# Side-chain changes in a nanobody designed against a DUF2218 protein

The target was a DUF2218 domain-containing protein from a Solirubrobacterales bacterium.

Target sequence: MTQITSRAEVTTDKPVAYMRQLCKHFGHKVDASFGDDTGYMQFDFGRCDLHANNGTLTLDVSAADAESHVRMERVIGSHLERFGRRDELSVAWQG

Starting nanobody, numbered sequentially along the chain: QVQLVETGGGLVQAGGSLRLSCAASGNTSSIDSMGWYRQAPGKQRELVAAIYSGGFTDYADSVQGRFTISRDNAKNAVYLQMNSLTPEDTAVYFCNAIVVSLGPVYTDEDYWGQGTQVTVSS

In silico complex, binder last:
């Protein structure tokens, strides 16, 4: 019932492109999909919802327990930072 | 463990072309992305090109339009086609692979080849 959640708001001039990249990357492993400005990735241990708006990619992660929640944050954050290293993207999570 | 072996380096005149190849072996199913870095004498190792799943690529500004990274998933190989070479491209080129475990604890690790020398003469 109760989910542990956190959010990261990533400033970028390419929020749709990074959202699509994340969803396509993980779509070979998990249920992931995207539309024009929203997307999701459903892992066995948690979920990430994505929103791309006006210079921001918003990442909402959720999981059933603290260990899974940290796992979600590390998986999503590390991949986005790697994909966006030339843009110096940084992912900071807020509960 | 993953082992990376680069081939295709050498001496070429300015304006010429080279194609670098990198073959991965070992536990290749854990490779998350691959790329090429280079290091010129007295300089830091810098990203040249990266290729990710889903067909996404990234290039350093200095090589955009001249270099093309590609991947053959069946062979676990990545290639760098280098055109319109200049003396400023002279460096040791290193293949890179990122190995990821999503496991109960997330990990990632860089693996590097031994490097292949590219020398562009004027």
């Amino acid at each position: 019932m109760t989910q542990i959640t956190s959010r990261a708001e990533v400033t970028t001039d390419k929020p749709v492109a990074y959202m699509r990249q994340l969803c396509k990357h993980f779509g070979h492993k998990v249920d992931a999909s995207f539309g024009d400005d929203t997307g999701y990735m459903q892992f066995d241990f948690g979920r990430c919802d994505l929103h791309a708006n006006n210079g921001t990619l918003t990442l909402d992660v959720s999981a059933a327990d603290a260990e899974s929640h940290v796992r979600m944050e590390r998986v999503i954050g590390s991949h986005l930072e790697r994909f966006g290293r030339r843009d110096e993207l940084s992912v900071a999570w807020q509960g | 463990q993953v082992q990376l072996v680069e081939t295709g380096g050498g001496l070429v005149q300015a304006g010429g072309s080279l194609r670098l190849s990198c073959a991965a072996s070992g536990n290749t199913s854990s490779i998350d992305s691959m790329g090429w870095y280079r290091q010129a004498p007295g300089k830091q190792r810098e990203l040249v090109a990266a290729i990710y799943s889903g067909g996404f690529t990234d290039y350093a500004d200095s090589v955009q339009g001249r270099f093309t990274i590609s991947r053959d998933n069946a062979k676990n190989a990545v290639y760098l086609q280098m055109n319109s070479l200049t003396p400023e491209d002279t460096a040791v080129y290193f293949c890179n692979a990122i190995v990821v475990s999503l496991g109960p604890v997330y990990t990632d690790e860089d693996y590097w080849g031994q490097g292949t020398q590219v020398t562009v003469s004027s």

All structures and binding outcomes here were computed, and none was measured experimentally.

1. The first round changed binder Pro104 to Arg in CDR3, where the proline only grazed target Arg71. Predicted affinity decreased sharply relative to the starting design, which remained the incumbent. The arginine brushed target Glu67 and Arg71 without forming a salt bridge, and binder Leu47 lost its packing on target Arg86. Giving up proline's rigidity while placing a positive charge beside Arg71 may explain the loss.

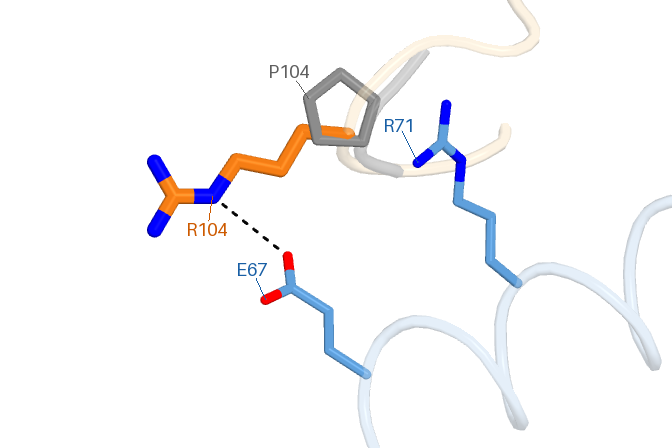
Binder Pro104 to Arg beside target Glu67 and Arg71, with the old side chain gray, the new one orange and target residues blue. Dashes in these pictures mark polar contacts in a single prediction; a bond that most other predictions lack is treated as absent in the text.

2. Binder Ser53 to Arg in CDR2 was combined with Thr107 to Ser and Asp108 to Glu in CDR3. Ser53 had hydrogen-bonded to target His25, Thr107 had no steady contact, and Asp108 had formed a salt bridge with target Arg82. The combination was predicted to be beneficial and became the incumbent. Arg53 packed on His25, Ser107 stayed free and Glu108 kept the bridge, although binder Tyr106 lost a hydrogen bond to Arg82 and binder Leu47 left target Arg86. Arginine offers a histidine ring more packing surface than serine does, but no single change could be credited.

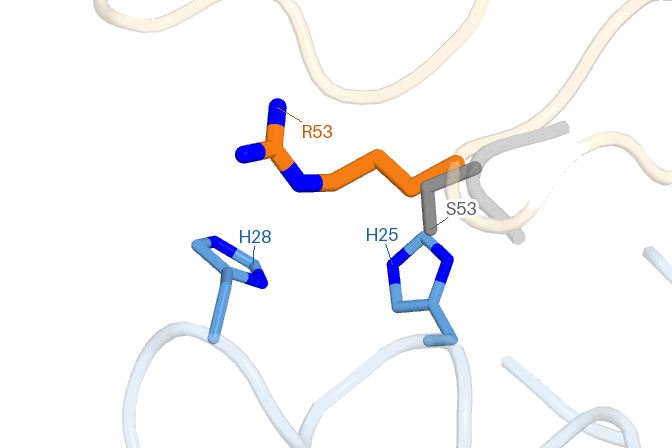
Binder Ser53 to Arg, with target His25 and His28.

3. This round changed binder Phe56 to Thr, Leu102 to Gln and Pro104 to Phe. Phe56, in CDR2, had rested on target Gln21 and Lys24. In CDR3, Leu102 had packed on target Val75 and hydrogen-bonded through its backbone to target Arg71, which Pro104 grazed. When these changes entered the incumbent, predicted binding declined steeply. No reliable pose emerged, perhaps because two nonpolar packing groups had become polar at once.

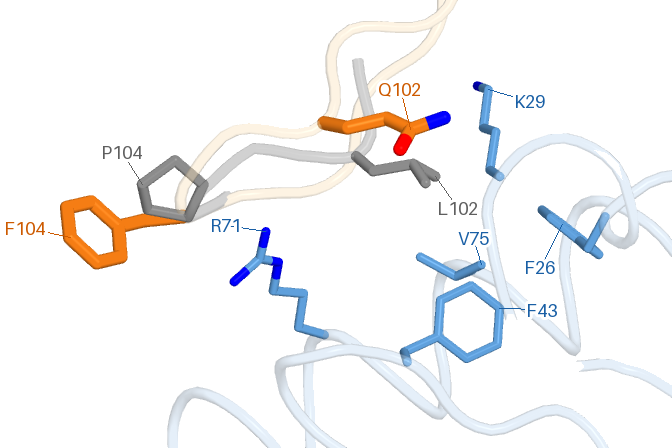
Binder Leu102 to Gln and Pro104 to Phe, overlaid on the earlier pose, with target Phe26, Lys29, Phe43, Arg71 and Val75.

4. Binder Tyr52 to Phe, Ile98 to Val and Tyr106 to Leu were tried together. Tyr52, in CDR2, had packed on target Phe83 and hydrogen-bonded to Arg85. In CDR3, Ile98 had leaned on target Arg82, while Tyr106 lay along target Arg74, Val75, Ser78 and His79. Modelled binding moved far downward from the incumbent. The binder could not be placed with confidence. Each change trimmed a contacting side chain, so the losses may have accumulated.

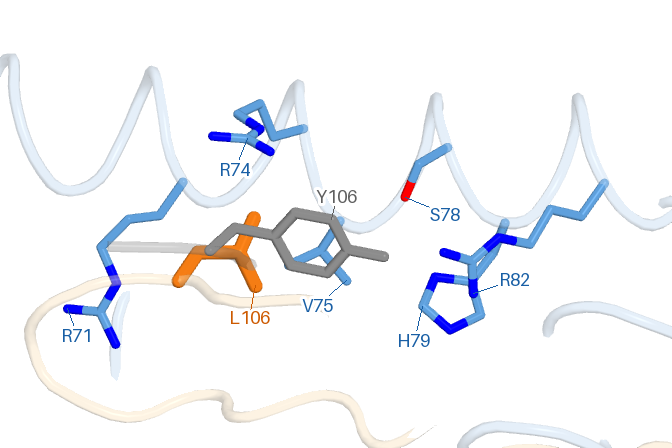
Binder Tyr106 to Leu, with target Arg71, Arg74, Val75, Ser78, His79 and Arg82.

5. Next came binder Phe56 to Trp, Tyr59 to Gly and Glu108 to Trp. The old residues had supplied, respectively, packing on target Gln21 and Lys24, a backbone hydrogen bond to target Arg86 and the salt bridge to target Arg82. The set was predicted to weaken binding greatly, and the incumbent stood. With no dependable pose, the cause remained open: the added bulk, the lost charge or a loosened CDR2 backbone could each have contributed.

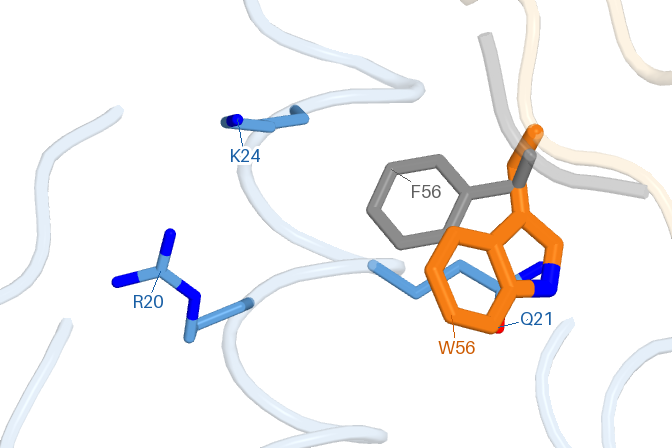
Binder Phe56 to Trp, overlaid on the earlier pose, with target Arg20, Gln21 and Lys24.

6. Binder Val105 to Gly removed a CDR3 side chain that had no steady target contact. The change left the predicted stability of the complex about the same and was not carried forward. The glycine backbone hydrogen-bonded to target Glu67, while at target Ser78 a hydrogen bond from binder Glu108 replaced packing by binder Tyr106. The valine side chain appeared dispensable.

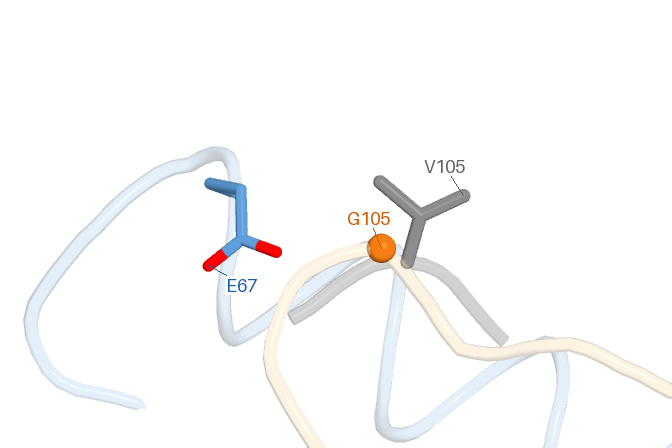
Binder Val105 to Gly, with target Glu67.

7. This round combined binder Tyr52 to Leu, Gly103 to Tyr and Tyr106 to Arg. Tyr52 had engaged target Phe83 and Arg85, the Gly103 backbone had hydrogen-bonded to target Arg71, and Tyr106 had covered the target helix from Arg74 to His79. Computed affinity decreased sharply against the incumbent. The binder adopted a different pose, with Leu52 on target Phe45 and Arg71, Tyr103 free, and Arg106 packing on target Val70 and pairing with Glu73. Removing both original tyrosines probably unseated it.

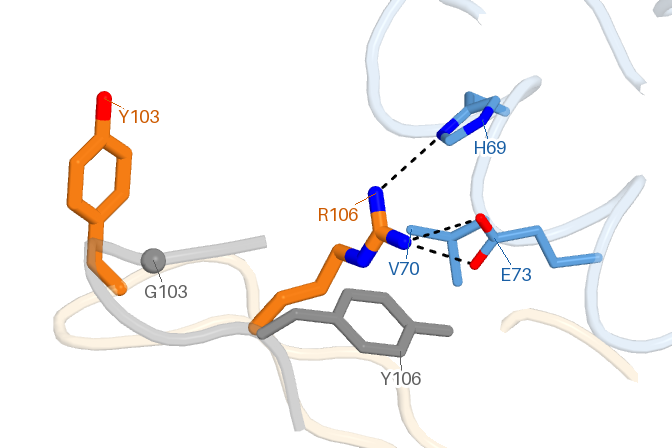
Binder Tyr106 to Arg and Gly103 to Tyr, with the old binder overlaid on the new pose, near target His69, Val70 and Glu73.

8. Binder Tyr106 to Met was tested alone, replacing the ring that lay on target Arg74, Val75, Ser78 and His79. For predicted binding the change was highly detrimental, and it was discarded. No trustworthy pose was found. Methionine is nonpolar but narrow and flexible, which suggested that this helical surface needed the broad, rigid face of a ring.

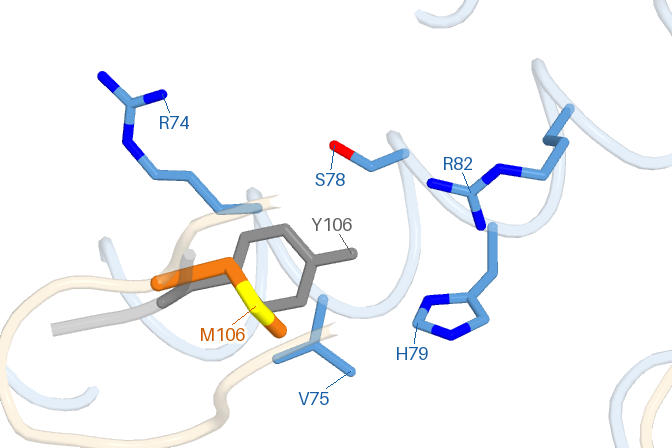
Binder Tyr106 to Met, overlaid on the earlier pose, with target Arg74, Val75, Ser78, His79 and Arg82.

9. Binder Gly103 to Phe added a ring to CDR3 where only the backbone had met the target, at Arg71. With this change, predicted binding improved, and the variant became the incumbent. Phe103 packed on target Phe45 and Arg71, and the backbone of binder Pro104 now hydrogen-bonded to Arg71. The ring probably covered nonpolar surface that glycine had left bare. The similar tyrosine in round 7 had arrived with two other changes, so that round was a poor guide to this position.

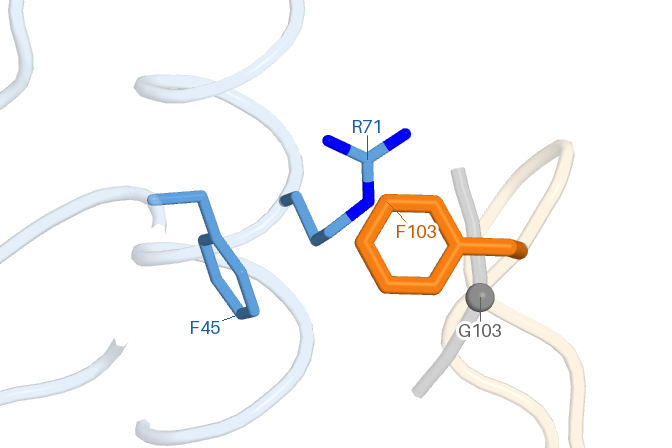
Binder Gly103 to Phe, with target Phe45 and Arg71.

10. The changes were binder Gly54 to Ser, Ile98 to Thr and Phe103 to Arg. Gly54, in CDR2, had skimmed target Lys24, Ile98 had packed on target Arg82, and Phe103 on target Phe45 and Arg71. Modelled binding moved steeply downward from the incumbent. The pose was too uncertain to interpret, although reduced nonpolar packing and repulsion between binder Arg103 and target Arg71 were plausible causes.

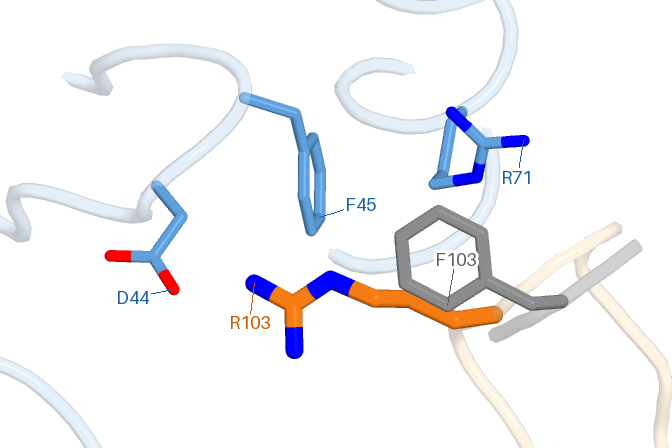
Binder Phe103 to Arg, overlaid on the earlier pose, with target Asp44, Phe45 and Arg71.

11. Binder Ile98 to Phe enlarged the side chain resting on target Arg82. It was predicted to strengthen binding and was carried forward. Phe98 also packed on Arg82, which gained a hydrogen bond from binder Asn96 and a salt bridge from binder Asp110, while losing its bridge to binder Asp32 and its packing with binder Tyr52. Binder Tyr106 also left target His79. An aromatic face suits arginine's flat, charged end and may have steered it toward the new partners.

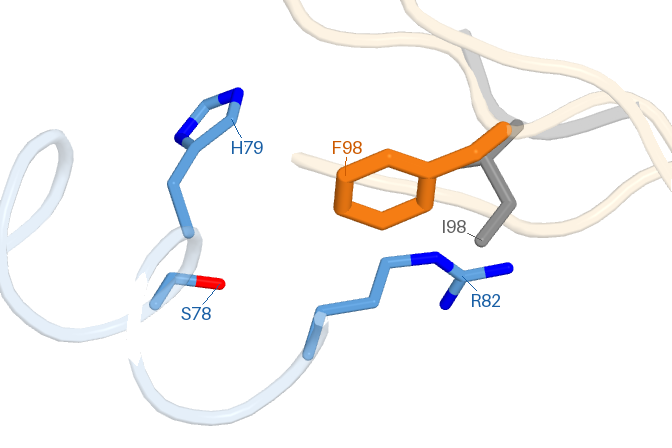
Binder Ile98 to Phe, with target Ser78, His79 and Arg82.

12. Binder Asp110 to Thr altered the CDR3 residue that now formed a salt bridge with target Arg82. The change destabilized the predicted complex, and the incumbent was retained. Thr110 made no steady target contact. Since a short, neutral side chain cannot supply an ion pair, the lost bridge was the likely cause.

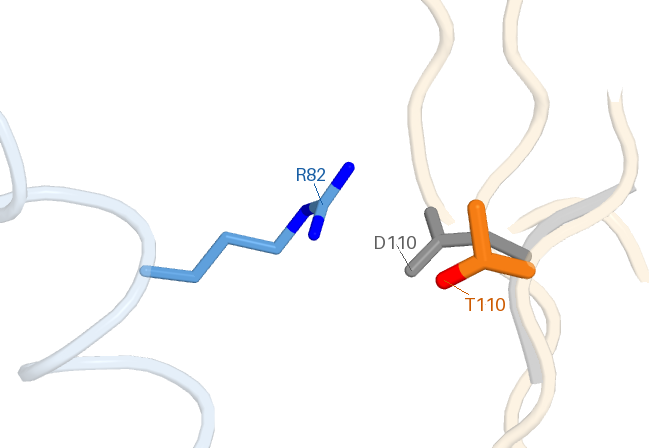
Binder Asp110 to Thr, with target Arg82.

13. This round introduced binder Gly54 to Leu, Phe56 to Leu and Leu102 to Tyr. Gly54 had skimmed target Lys24, and Phe56 had packed on target Gln21 and Lys24. Leu102 had contacted target Phe45 and Val75 and made a backbone hydrogen bond to Arg71. Predicted affinity decreased greatly relative to the incumbent. Leu54 reached target His28, Leu56 lay on Lys24 and His25, and Tyr102 kept only Val75, while binder Tyr52 lost its bond to target Arg85. The new packing apparently failed to offset these losses.

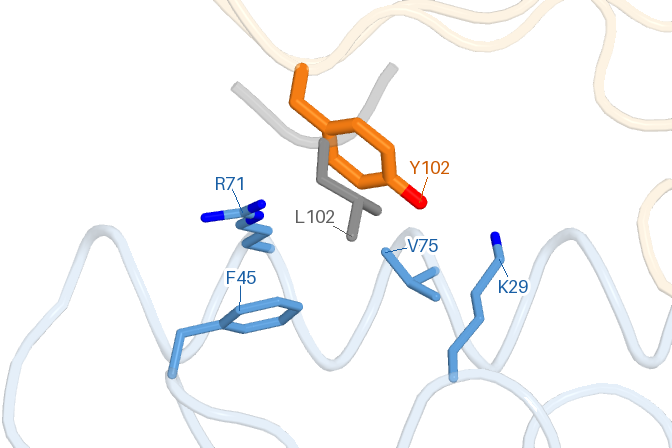
Binder Leu102 to Tyr, with target Lys29, Phe45, Arg71 and Val75.

14. Binder Tyr106 to Asp placed an acid where the ring had packed on target Arg74 and Val75. The change was predicted to be severely detrimental and was dropped. As with methionine, no credible pose resulted. Despite the nearby arginine, a negative charge seemed unable to replace aromatic packing.

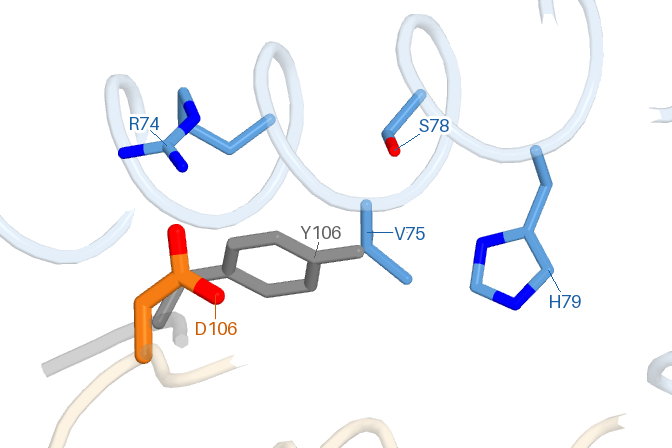
Binder Tyr106 to Asp, overlaid on the earlier pose, with target Arg74, Val75, Ser78 and His79.

15. Binder Asp32 to Glu and Asp58 to Glu accompanied Phe103 to Arg. Asp32, in CDR1, had hydrogen-bonded to target His25 and His79 and packed on the latter. Asp58, in CDR2, had packed and formed a salt bridge with target Arg86, and Phe103 had covered target Phe45 and Arg71. When these entered the incumbent, computed binding declined sharply. The binder had no well-defined placement. Arg103 was shared with round 10 and was therefore suspect, but the longer acids might also have fitted poorly.

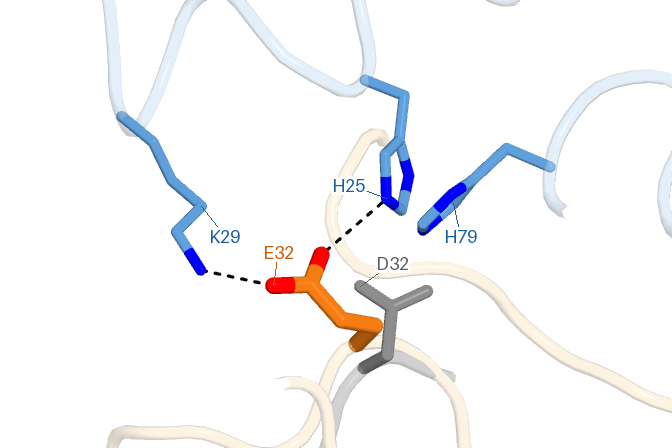
Binder Asp32 to Glu, with target His25, Lys29 and His79.

16. Three CDR2 changes were made: binder Arg53 to Asn, Asp58 to Tyr and Tyr59 to Glu. Arg53 had packed on target His25 and His28, while target Arg86 had been held by the Asp58 salt bridge and the Tyr59 backbone. Modelled binding moved downward, leaving the incumbent in place. Asn53 packed on and hydrogen-bonded to both histidines, and Glu59 kept the backbone bond, but Tyr58 offered Arg86 only packing. Binder Tyr52 and Asn96 also lost their hydrogen bonds to target Arg85 and Arg82. The weaker hold on the arginines probably outweighed the gains at the histidines.

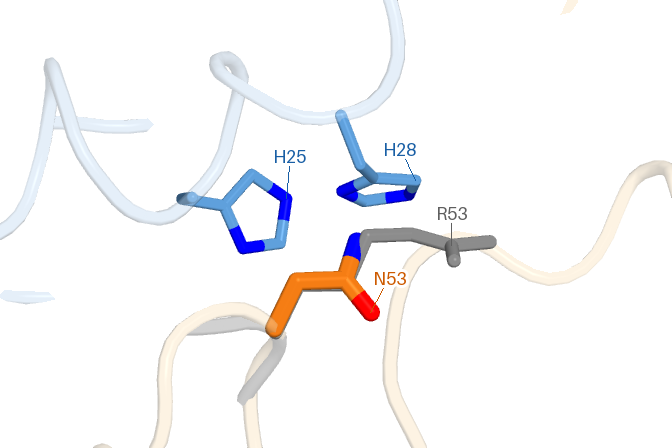
Binder Arg53 to Asn, with target His25 and His28.

17. Binder Tyr52 to His shortened the residue that packed on target Phe83 and hydrogen-bonded to Arg85. It was predicted to weaken binding greatly and was not kept. His52 retained Phe83 but lost Arg85, and the pose shifted. Binder Tyr106 gained a hydrogen bond to target Ser78, but binder Asp32 stopped packing on target His79, and binder Asp58 and Tyr59 lost their polar links to target Arg86. Tyrosine's reach and hydroxyl probably helped to hold the binder in register.

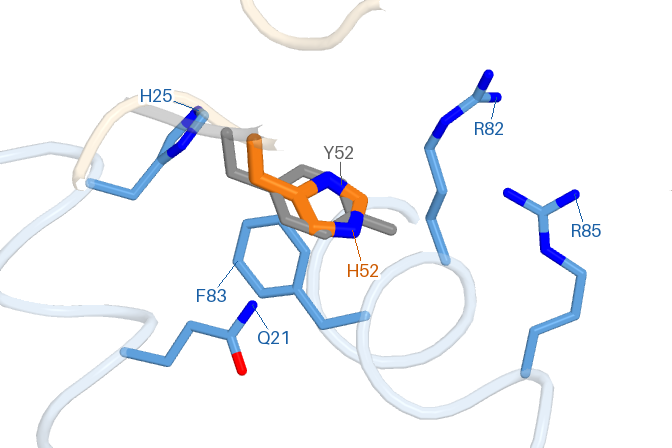
Binder Tyr52 to His, with target Gln21, His25, Arg82, Phe83 and Arg85.

18. Binder Ala50 to Phe enlarged a CDR2 residue that made only glancing contact with target Arg85. The change strongly destabilized the predicted complex and was set aside. Phe50 merely grazed target Arg82 and Arg85, and binder Asn96 lost its hydrogen bond to Arg82. Crowding was possible, but the contacts did not explain so large a loss.

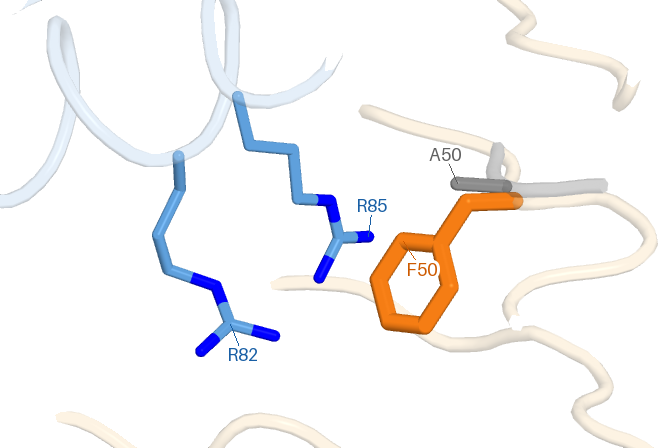
Binder Ala50 to Phe, with target Arg82 and Arg85.

The best design was the incumbent from round 11, carrying Ser53 to Arg, Ile98 to Phe, Gly103 to Phe, Thr107 to Ser and Asp108 to Glu. Its interface was modelled with confidence, and its predicted binding far exceeded that of the starting nanobody.

Final sequence: QVQLVETGGGLVQAGGSLRLSCAASGNTSSIDSMGWYRQAPGKQRELVAAIYRGGFTDYADSVQGRFTISRDNAKNAVYLQMNSLTPEDTAVYFCNAFVVSLFPVYSEEDYWGQGTQVTVSS

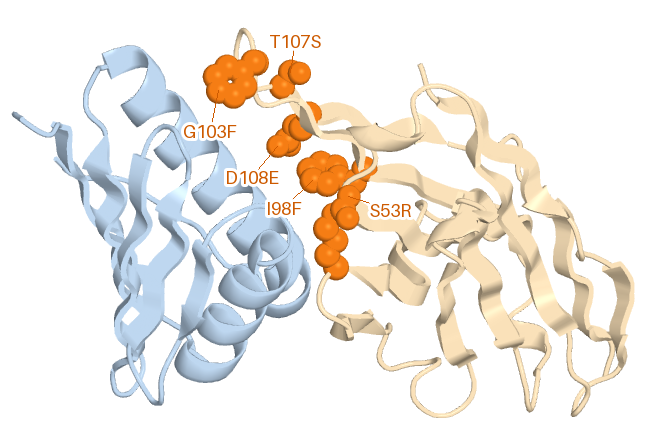
The whole final complex, with the target pale blue, the binder pale orange and side chains that differ from the start as orange spheres.

Against this arginine-rich, largely helical site, the predictions favored aromatic packing supported by well-placed acids. Single changes gave the clearest evidence. The binder needed Tyr52 to span target Phe83 and Arg85, and Tyr106 to lie on target Arg74 and Val75. It benefited from Phe103 against target Phe45 and Arg71, and from Phe98 and Asp110 at target Arg82.

Other preferences rested on modelled contacts and combined changes, and were less certain. These were binder Asp32 at target His25 and His79, Arg53 on His25 and His28, Phe56 on Gln21 and Lys24, Leu102 on Phe45 and Val75, and Asp58 at Arg86. Binder Val100 on target His79, and framework Tyr37, Leu47 and Asp61 at target Arg85 and Arg86, also contributed contacts but were never varied.

The predictions argued against replacing either key binder tyrosine, removing the charge at position 110, exchanging Pro104 for arginine or putting a bulky ring at position 50. Added rings were favored where they could pack firmly against the target, as at positions 98 and 103.